# Swapping residues on a nanobody against the ribonuclease P protein

The target was the ribonuclease P protein component of Mycoplasmopsis pulmonis.

Target sequence: MKKIYHIRKNWEFQAIINSKRQVISKNLIFYYQRNNTFKIGVSIPKKFAGAVKRNFYKRQIMAILRDIQDLTNLEYKIVMIVRKNFMALDFLEKKKEIQKMLERFKNEKRK

Starting nanobody (both chains are numbered sequentially, without an antibody scheme): EVQLVESGGGVVQPGGSLRLSCVASRILDDGDALAWYRQTPGNQRDWLATILDDIPDNYADSVKGRFTVSRDNAKNTVYLQMNSLRPEDTALYYCRDQVEGYWGQGTLVTVSS

Predicted starting complex, target first:
């Protein structure tokens, strides 16, 4: 089982956001760059929740990501930014929205 | 489905300014994401800027510092303020719904002496 590498450094988050390459849905924003090794970082805007809730939601998202087959086959670094509508979703809805967004991302990159 | 109508294009001298408008056919909210693109003949549409409620506005390097986006929710309108215009900014300018992928019809900007 492949390990998911995380983007942790602020400069790397900013570099990926500054690439200006974006995919946007009602619930999520992906910024991305090509990379030989899959990496993902999760950002929850401070205006949506205090630190305790943000850490809880990040743990939920990481749990969802660990269950996704073949995720580490993506040759990209991704910054996932949650949107306001995502915050109101329950766990299963969050999972479905993340899966849908990843499928949209894969389809757009395949061309 | 949303309809987007751009306006405000025209002819302007180098160094001049224009403000483009994009009016949406429905009420815009926090879940929307509108963007500006431009296109020259024979080329793909180039992304310029995206307006999101969630994060600070994001700009292509070619226009950063010269162009500013803004939003007026009361009028269901987003704007592109273009300053310090150059001949290479001559293009057809489009508004796009980034969530659903719908385009406006475009508005022509010509920057020439």
């Amino acid at each position: 089982m492949k390990k998911i590498y995380h983007i942790r450094k602020n400069w790397e988050f900013q570099a990926i956001i500054n690439s200006k390459r974006q995919v946007i849905s009602k619930n999520l924003i992906f910024y991305y760059q090509r990379n030989n090794t899959f990496k993902i970082g999760v950002s929850i805007p401070k205006k949506f929740a205090g630190a305790v809730k943000r850490n809880f939601y990040k743990r939920q998202i990481m749990a969802i990501l660990r269950d996704i087959q073949d995720l580490t086959n993506l040759e990209y670094k991704i910054v996932m930014i949650v949107r306001k509508n995502f915050m109101a979703l329950d766990f299963l809805e969050k999972k479905k929205e993340i899966q849908k967004m990843l499928e949209r991302f894969k389809n757009e990159k395949r061309k | 489905e949303v309809q987007l109508v751009e306006s405000g294009g025209g002819v302007v001298q180098p160094g001049g300014s224009l403000r483009l408008s994009c009016v949406a056919s429905r009420i815009l909210d926090d879940g929307d994401a509108l963007a500006w693109y431009r296109q020259t003949p024979g080329n793909q549409r180039d992304w310029l800027a995206t307006i999101l409620d969630d994060i600070p506005d994001n700009y292509a390097d070619s226009v950063k510092g010269r162009f500013t986006v803004s939003r007026d929710n009361a009028k269901n309108t987003v704007y592109l303020q273009m300053n310090s215009l150059r001949p290479e900014d001559t293009a057809l300018y489009y508004c796009r719904d980034q969530v659903e992928g719908y385009w406006g019809q475009g508005t022509l900007v010509t920057v020439s002496s």

Every structure and every effect on binding described here came from computation, and none was measured in an experiment.

## Round 1: G31H

The binder's G31, in CDR1, hydrogen-bonded through its backbone to target R83. Histidine here was predicted to be neutral, and the starting design remained the template, the best design so far. H31 kept the backbone bond and added a hydrogen bond and side-chain contact with target N85. There was evidently room for the ring, but its new contacts earned nothing.

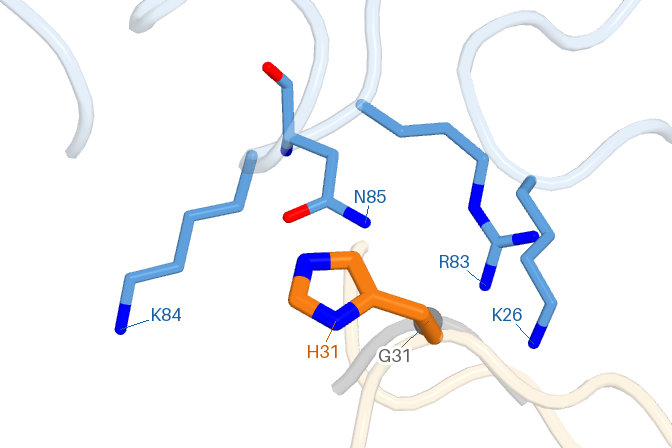
G31H near target K26, R83, K84 and N85, with the old residue in gray, the new one in orange and the target's residues in blue. In every panel, a dashed line is a polar contact in that particular model; the text counts only contacts that most of the models share.

## Round 2: A33Q

A33, also in CDR1, rested against I24 on a target strand. The glutamine variant ranked far worse and was dropped. The model could not place it with confidence, so its contacts could not be read. Plausibly, a long polar side chain did not fit where a methyl group had met an isoleucine.

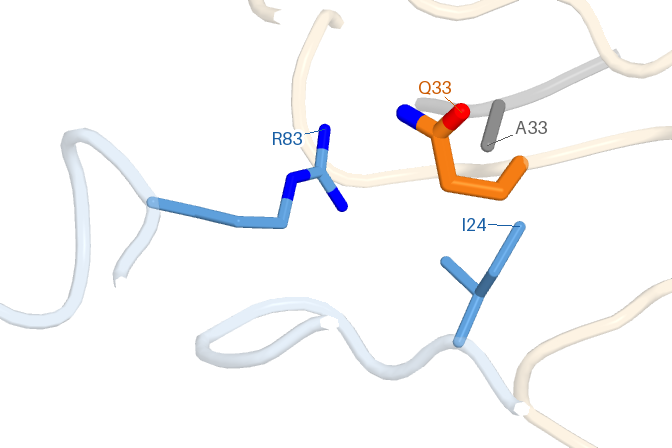
A33Q with target I24 and R83.

## Round 3: N58W

In CDR2, N58 lay against target K20. Tryptophan was predicted to be harmless but no improvement, so the template stood. W58 hydrogen-bonded to target Q22 and lay across Q22, I24 and Y31. Meanwhile binder L52 lost its hold on target I24 and I29, and other CDR2 contacts shifted. The ring seemed to trade one set of hydrophobic contacts for another.

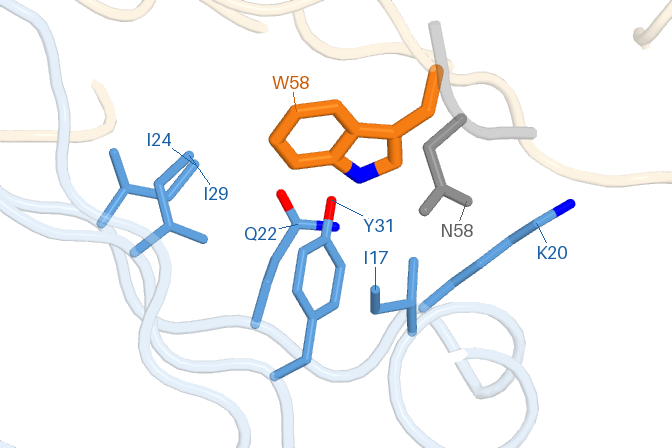
N58W with target K20, Q22, I24, I29 and Y31.

## Round 4: D54E

D54 in CDR2 leaned on target R83 and formed a salt bridge with it. Lengthening it to glutamate was predicted to be beneficial, and this variant became the template. E54 kept the salt bridge while also reaching target I29, P45, F48 and I81. The extra methylene probably let the side chain settle into that hydrophobic patch without giving up the arginine.

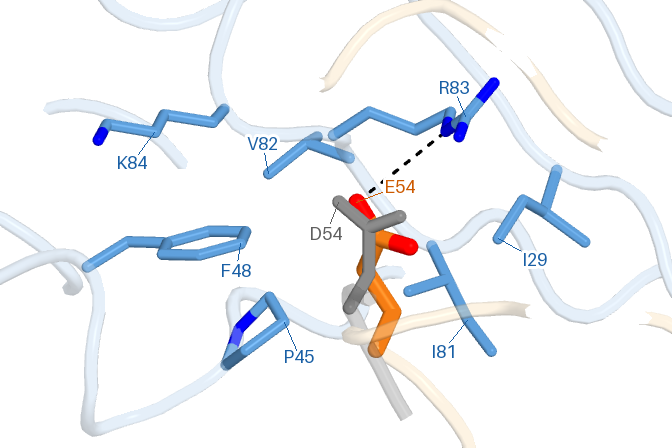
D54E among target I29, P45, F48, I81 and R83.

## Round 5: V99N

V99 in CDR3 touched target S25, and its backbone hydrogen-bonded to target R104. With asparagine the design ranked worse, and valine stayed. N99 turned to target K26 and R83 instead. Binder D32 lost its backbone bond to R83, A33 left target I24, and binder K64 and R96 came close to the like charges of target K20 and R104. The polar side chain may have pulled the binder into a less favorable seating.

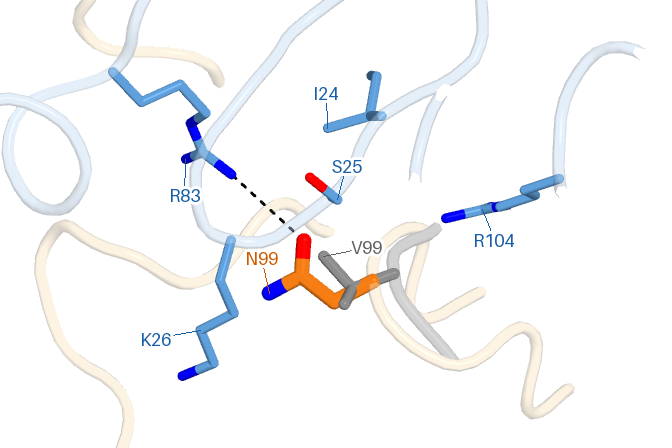
V99N with target S25, K26, R83 and R104.

## Round 6: D32K

D32 in CDR1 held target R83 through a backbone hydrogen bond. The charge reversal was predicted to be harmful and was not kept. K32 preserved that bond, but neighboring D30 lost its own, and binder E54 and I55 both left target I81. Binder D61 gained a salt bridge to target K20, and Q98 a hydrogen bond to target Q22, without making up the difference. A long, positive side chain was probably a poor neighbor for the arginine.

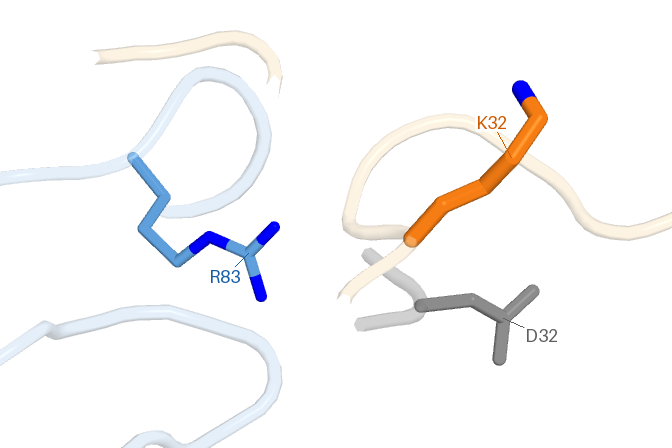
D32K beside target R83.

## Round 7: T50Y+D53S

Both swaps fell in CDR2, where T50 hydrogen-bonded to target Q22 and the backbone of D53 to target K47. The pair ranked far worse and was discarded. Y50 lay against Q22 and bonded to the backbone of target K20, while S53 kept the bond to K47. Binder L52 and Q98 lost target I24, and E54 lost I81. The bulky tyrosine may have propped the surfaces apart, though losing an acid near K47 could also have mattered.

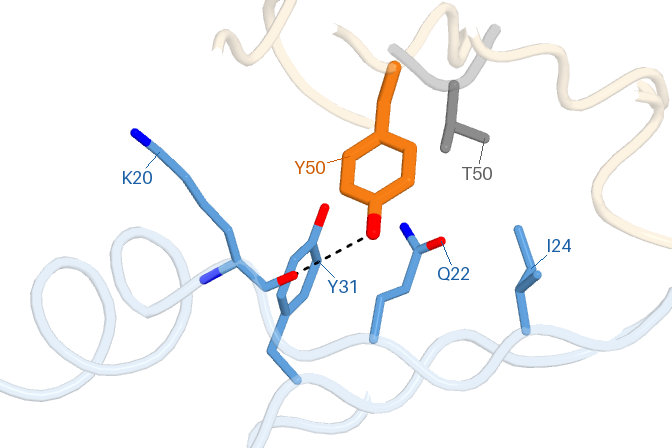
The T50Y swap with target K20, Q22, I24 and Y31.

## Round 8: E54R

Binder E54 paired with target R83 and filled the patch formed by I29, P45, F48 and I81. Arginine was predicted to be severely deleterious, and the glutamate was retained. R54 made no consistent contact with the target, and adjacent I55 came away from target Y31 and I81. Replacing a salt bridge with repulsion from R83 most likely dislodged this part of CDR2.

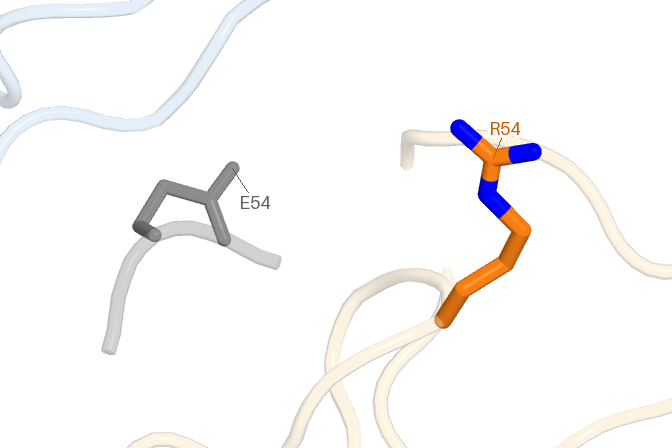
E54R, with the old binder laid onto the new pose and no target residues drawn.

## Round 9: D32S

The template's D32 still met target R83 through its backbone. Serine was predicted to be helpful and was carried forward alongside E54. S32 kept the backbone bond, binder D61 gained a salt bridge to target K20, Q98 bonded to target Q22, and I55 lost target I81. The same gains had appeared with lysine, so they could not explain the result alone. A small, uncharged side chain may simply have suited this stretch of backbone better.

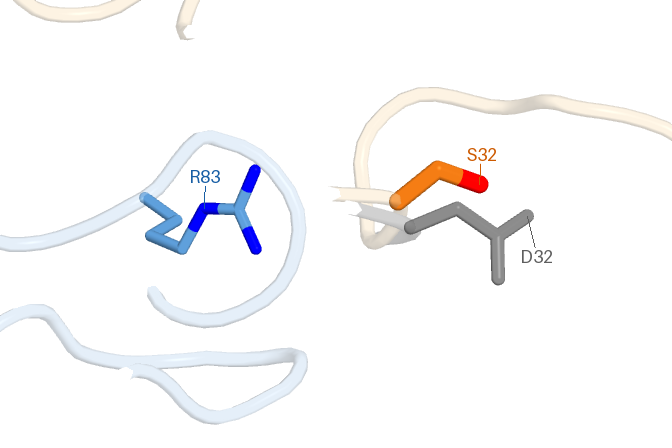
D32S beside target R83.

## Round 10: E54D

This swap restored the original aspartate where binder E54 spanned target R83 and the hydrophobic patch. The reversion ranked worse, leaving the template unchanged. D54 still formed the salt bridge and picked up target K47 and K84, but it no longer reached I29, P45, F48 or I81. Binder D53 also lost target K47, and I55 moved from target Y31 to I29. As in round 4, length appeared to matter as well as charge.

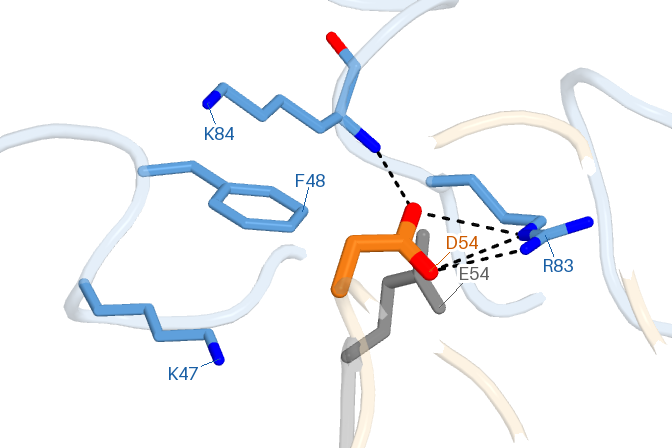
E54D with target K47, F48, R83 and K84, the old binder laid onto the new pose.

## Round 11: S32Q

Binder S32 contributed a backbone hydrogen bond to target R83. Glutamine was predicted to be deleterious, so serine stayed. Q32 made the same bond, and binder Y59 even gained one to target K20, so the contacts did not explain the loss. With lysine also disfavored, the position seemed to prefer a short side chain.

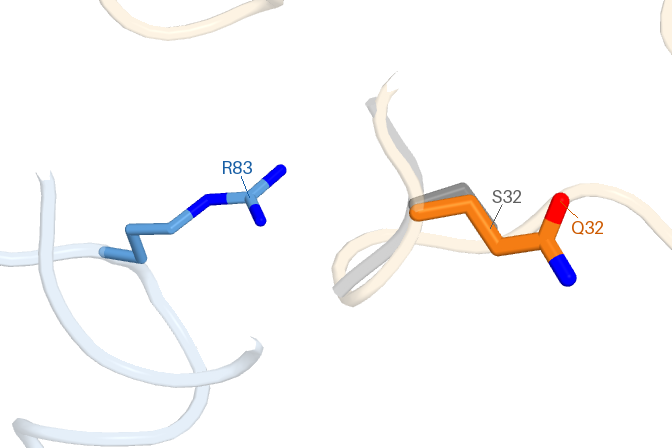
S32Q beside target R83.

## Round 12: D53F+V99I

In CDR2, the backbone of D53 bonded to target K47; in CDR3, V99 touched target I24 and S25 and bonded to R104. Together the swaps were predicted to be harmful, and neither was kept. F53 held its bond and lay against target K47 and F48, but neighboring E54 lost target I29 and I81. I99 retained only S25. The ring may have disturbed the glutamate's seating, although the lost CDR3 contacts were an equally possible cause.

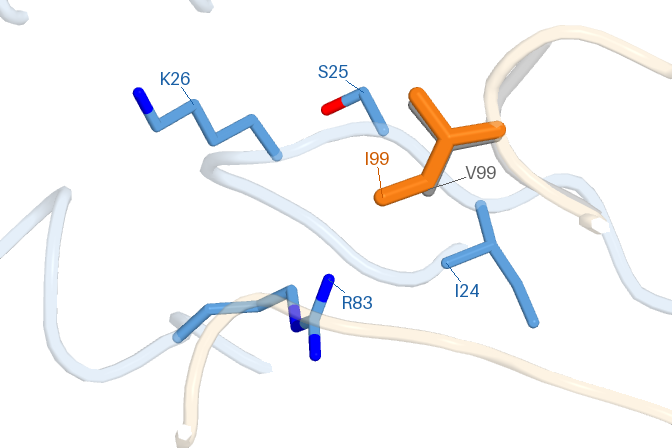
The V99I swap with target I24, S25, K26 and R83.

## Round 13: Y59F+Q98M

Y59 in CDR2 only grazed target K20. Q98 in CDR3 hydrogen-bonded to target Q22, touched I24 and made a backbone bond to R104. This pair ranked better and joined S32 and E54 in the template. F59 formed a backbone bond to K20, while M98 kept the R104 bond and lay against both Q22 and I24. Methionine's flexible, nonpolar chain plausibly suited that strand surface, but neither swap was tested alone, so the credit belonged to the pair.

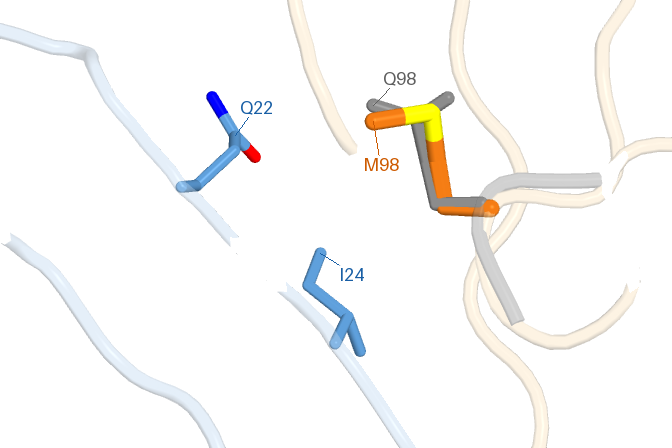
The Q98M swap with target Q22 and I24.

## Round 14: G31E+F59P

Both old residues worked through backbone hydrogen bonds, binder G31 to target R83 and F59 to target K20. The combination was predicted to be neutral and was not adopted. Both bonds survived, and E31 also touched target K26 and hydrogen-bonded to N85. Binder R26 no longer sat near the like charge of target K26. The aromatic ring at 59 looked dispensable, unless opposing effects of the swaps had canceled.

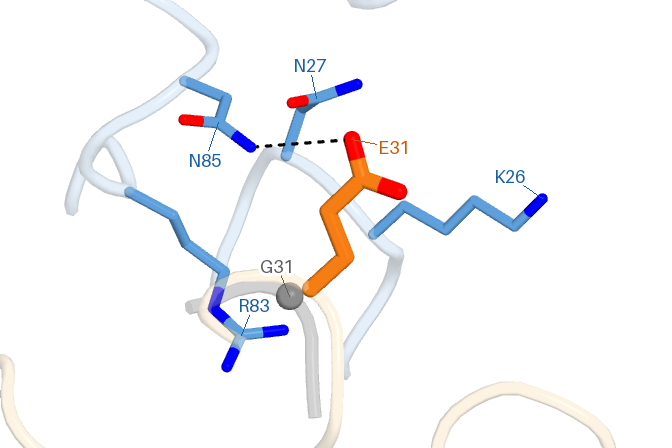
The G31E swap with target K26, N27, R83 and N85.

## Round 15: G31F

Binder G31, with its backbone bond to target R83, was next replaced by phenylalanine. The design ranked worse, and glycine remained. F31 kept the bond and lay against target K26 and N85, but binder D30 lost its close contact with target K84. Since histidine had been tolerated, bulk alone was an unlikely cause; a purely hydrophobic ring may have been ill suited to these polar neighbors.

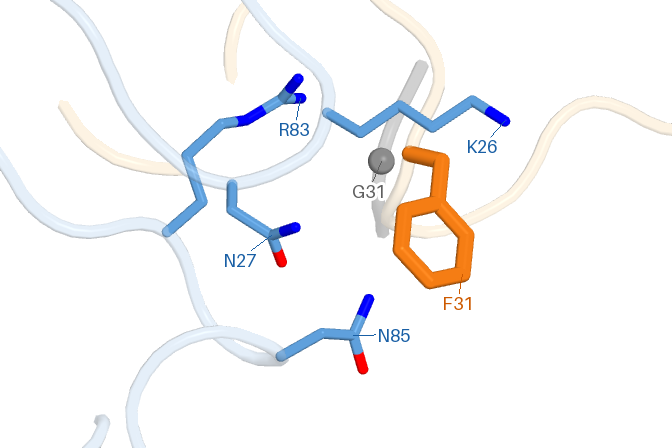
G31F with target K26, N27, R83 and N85.

## Round 16: D53Y+V99T

Binder D53 had its backbone bond to target K47, while V99 touched target S25 and bonded to R104. These swaps were predicted to be strongly harmful and were set aside. Both bonds persisted, with Y53 adding contact with target K47 and F48, and T99 with target K26. Binder D30, however, lost its backbone bond to target R83 and its close contact with K84. That weakening of CDR1 may have contributed, but it could not be assigned to either swap.

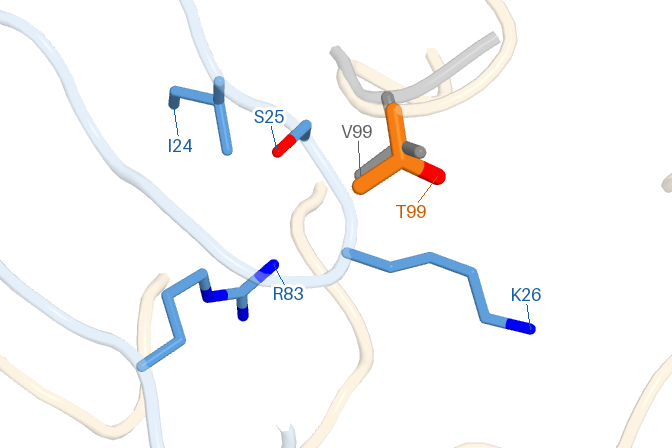
The V99T swap with target I24, S25, K26 and R83.

## Round 17: G31D

Aspartate replaced binder G31, whose contact was still the backbone bond to target R83. The swap was predicted to be deleterious, and the template stood. D31 kept that bond and touched target K26, but lacked the hydrogen bond to target N85 that histidine and glutamate had made. Farther off, binder F59 and D61 lost their links to target K20, while W47, I55 and N58 gained contacts. The binder may have shifted at the expense of its hold on K20.

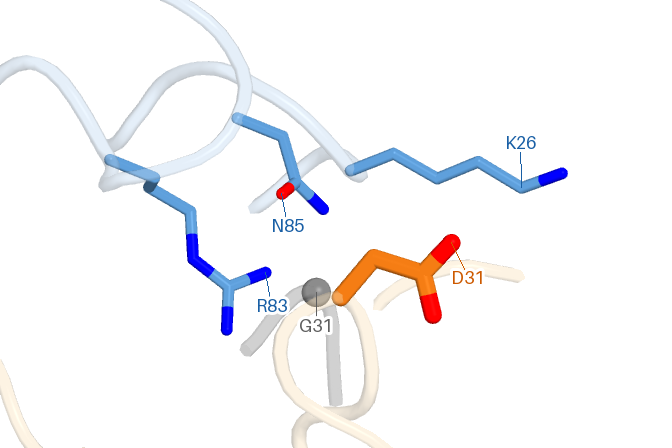
G31D with target K26, R83 and N85.

## The final design

The best design was the template from round 13, carrying D32S+D54E+Y59F+Q98M. It ranked far better than the start, and its interface was predicted with confidence.

Final sequence: EVQLVESGGGVVQPGGSLRLSCVASRILDDGSALAWYRQTPGNQRDWLATILDEIPDNFADSVKGRFTVSRDNAKNTVYLQMNSLRPEDTALYYCRDMVEGYWGQGTLVTVSS

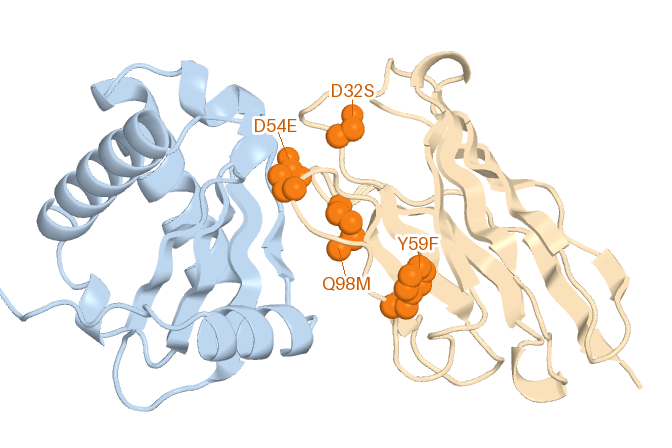
The final complex, with the target in pale blue, the binder in pale orange and the side chains that differ from the start as orange spheres.

## What this target wants

The predictions favored a binder built around target R83. Glutamate at binder position 54 paired with it while reaching target I29, P45, F48 and I81; aspartate fell short, and arginine was far worse. The backbone of binder residues 30 to 32 also held R83, with D30 forming a salt bridge to target K84. Serine was preferred at 32, over aspartate, glutamine and lysine. Glycine sufficed at 31, where the variants bonding to target N85 were merely tolerated and phenylalanine and aspartate were disfavored.

On the target strand bearing Q22 and I24, the favored arrangement was a small A33, a hydrogen-bonding T50 and nonpolar L52 and M98, the last supported only together with F59. Binder I55 covered target Y31. At the edges, the backbone at 59 and the acid of D61 held target K20, while the backbones at 98 and 99 held target R104.

The predictions argued against positive charge near R83, glutamine at 33 and asparagine at 99. Every design that replaced D53 or V99 ranked worse, as did the one with tyrosine at 50, though most of those changes came in pairs. Larger side chains often added contacts without improving the ranking, and several did so while loosening the contacts their neighbors already had.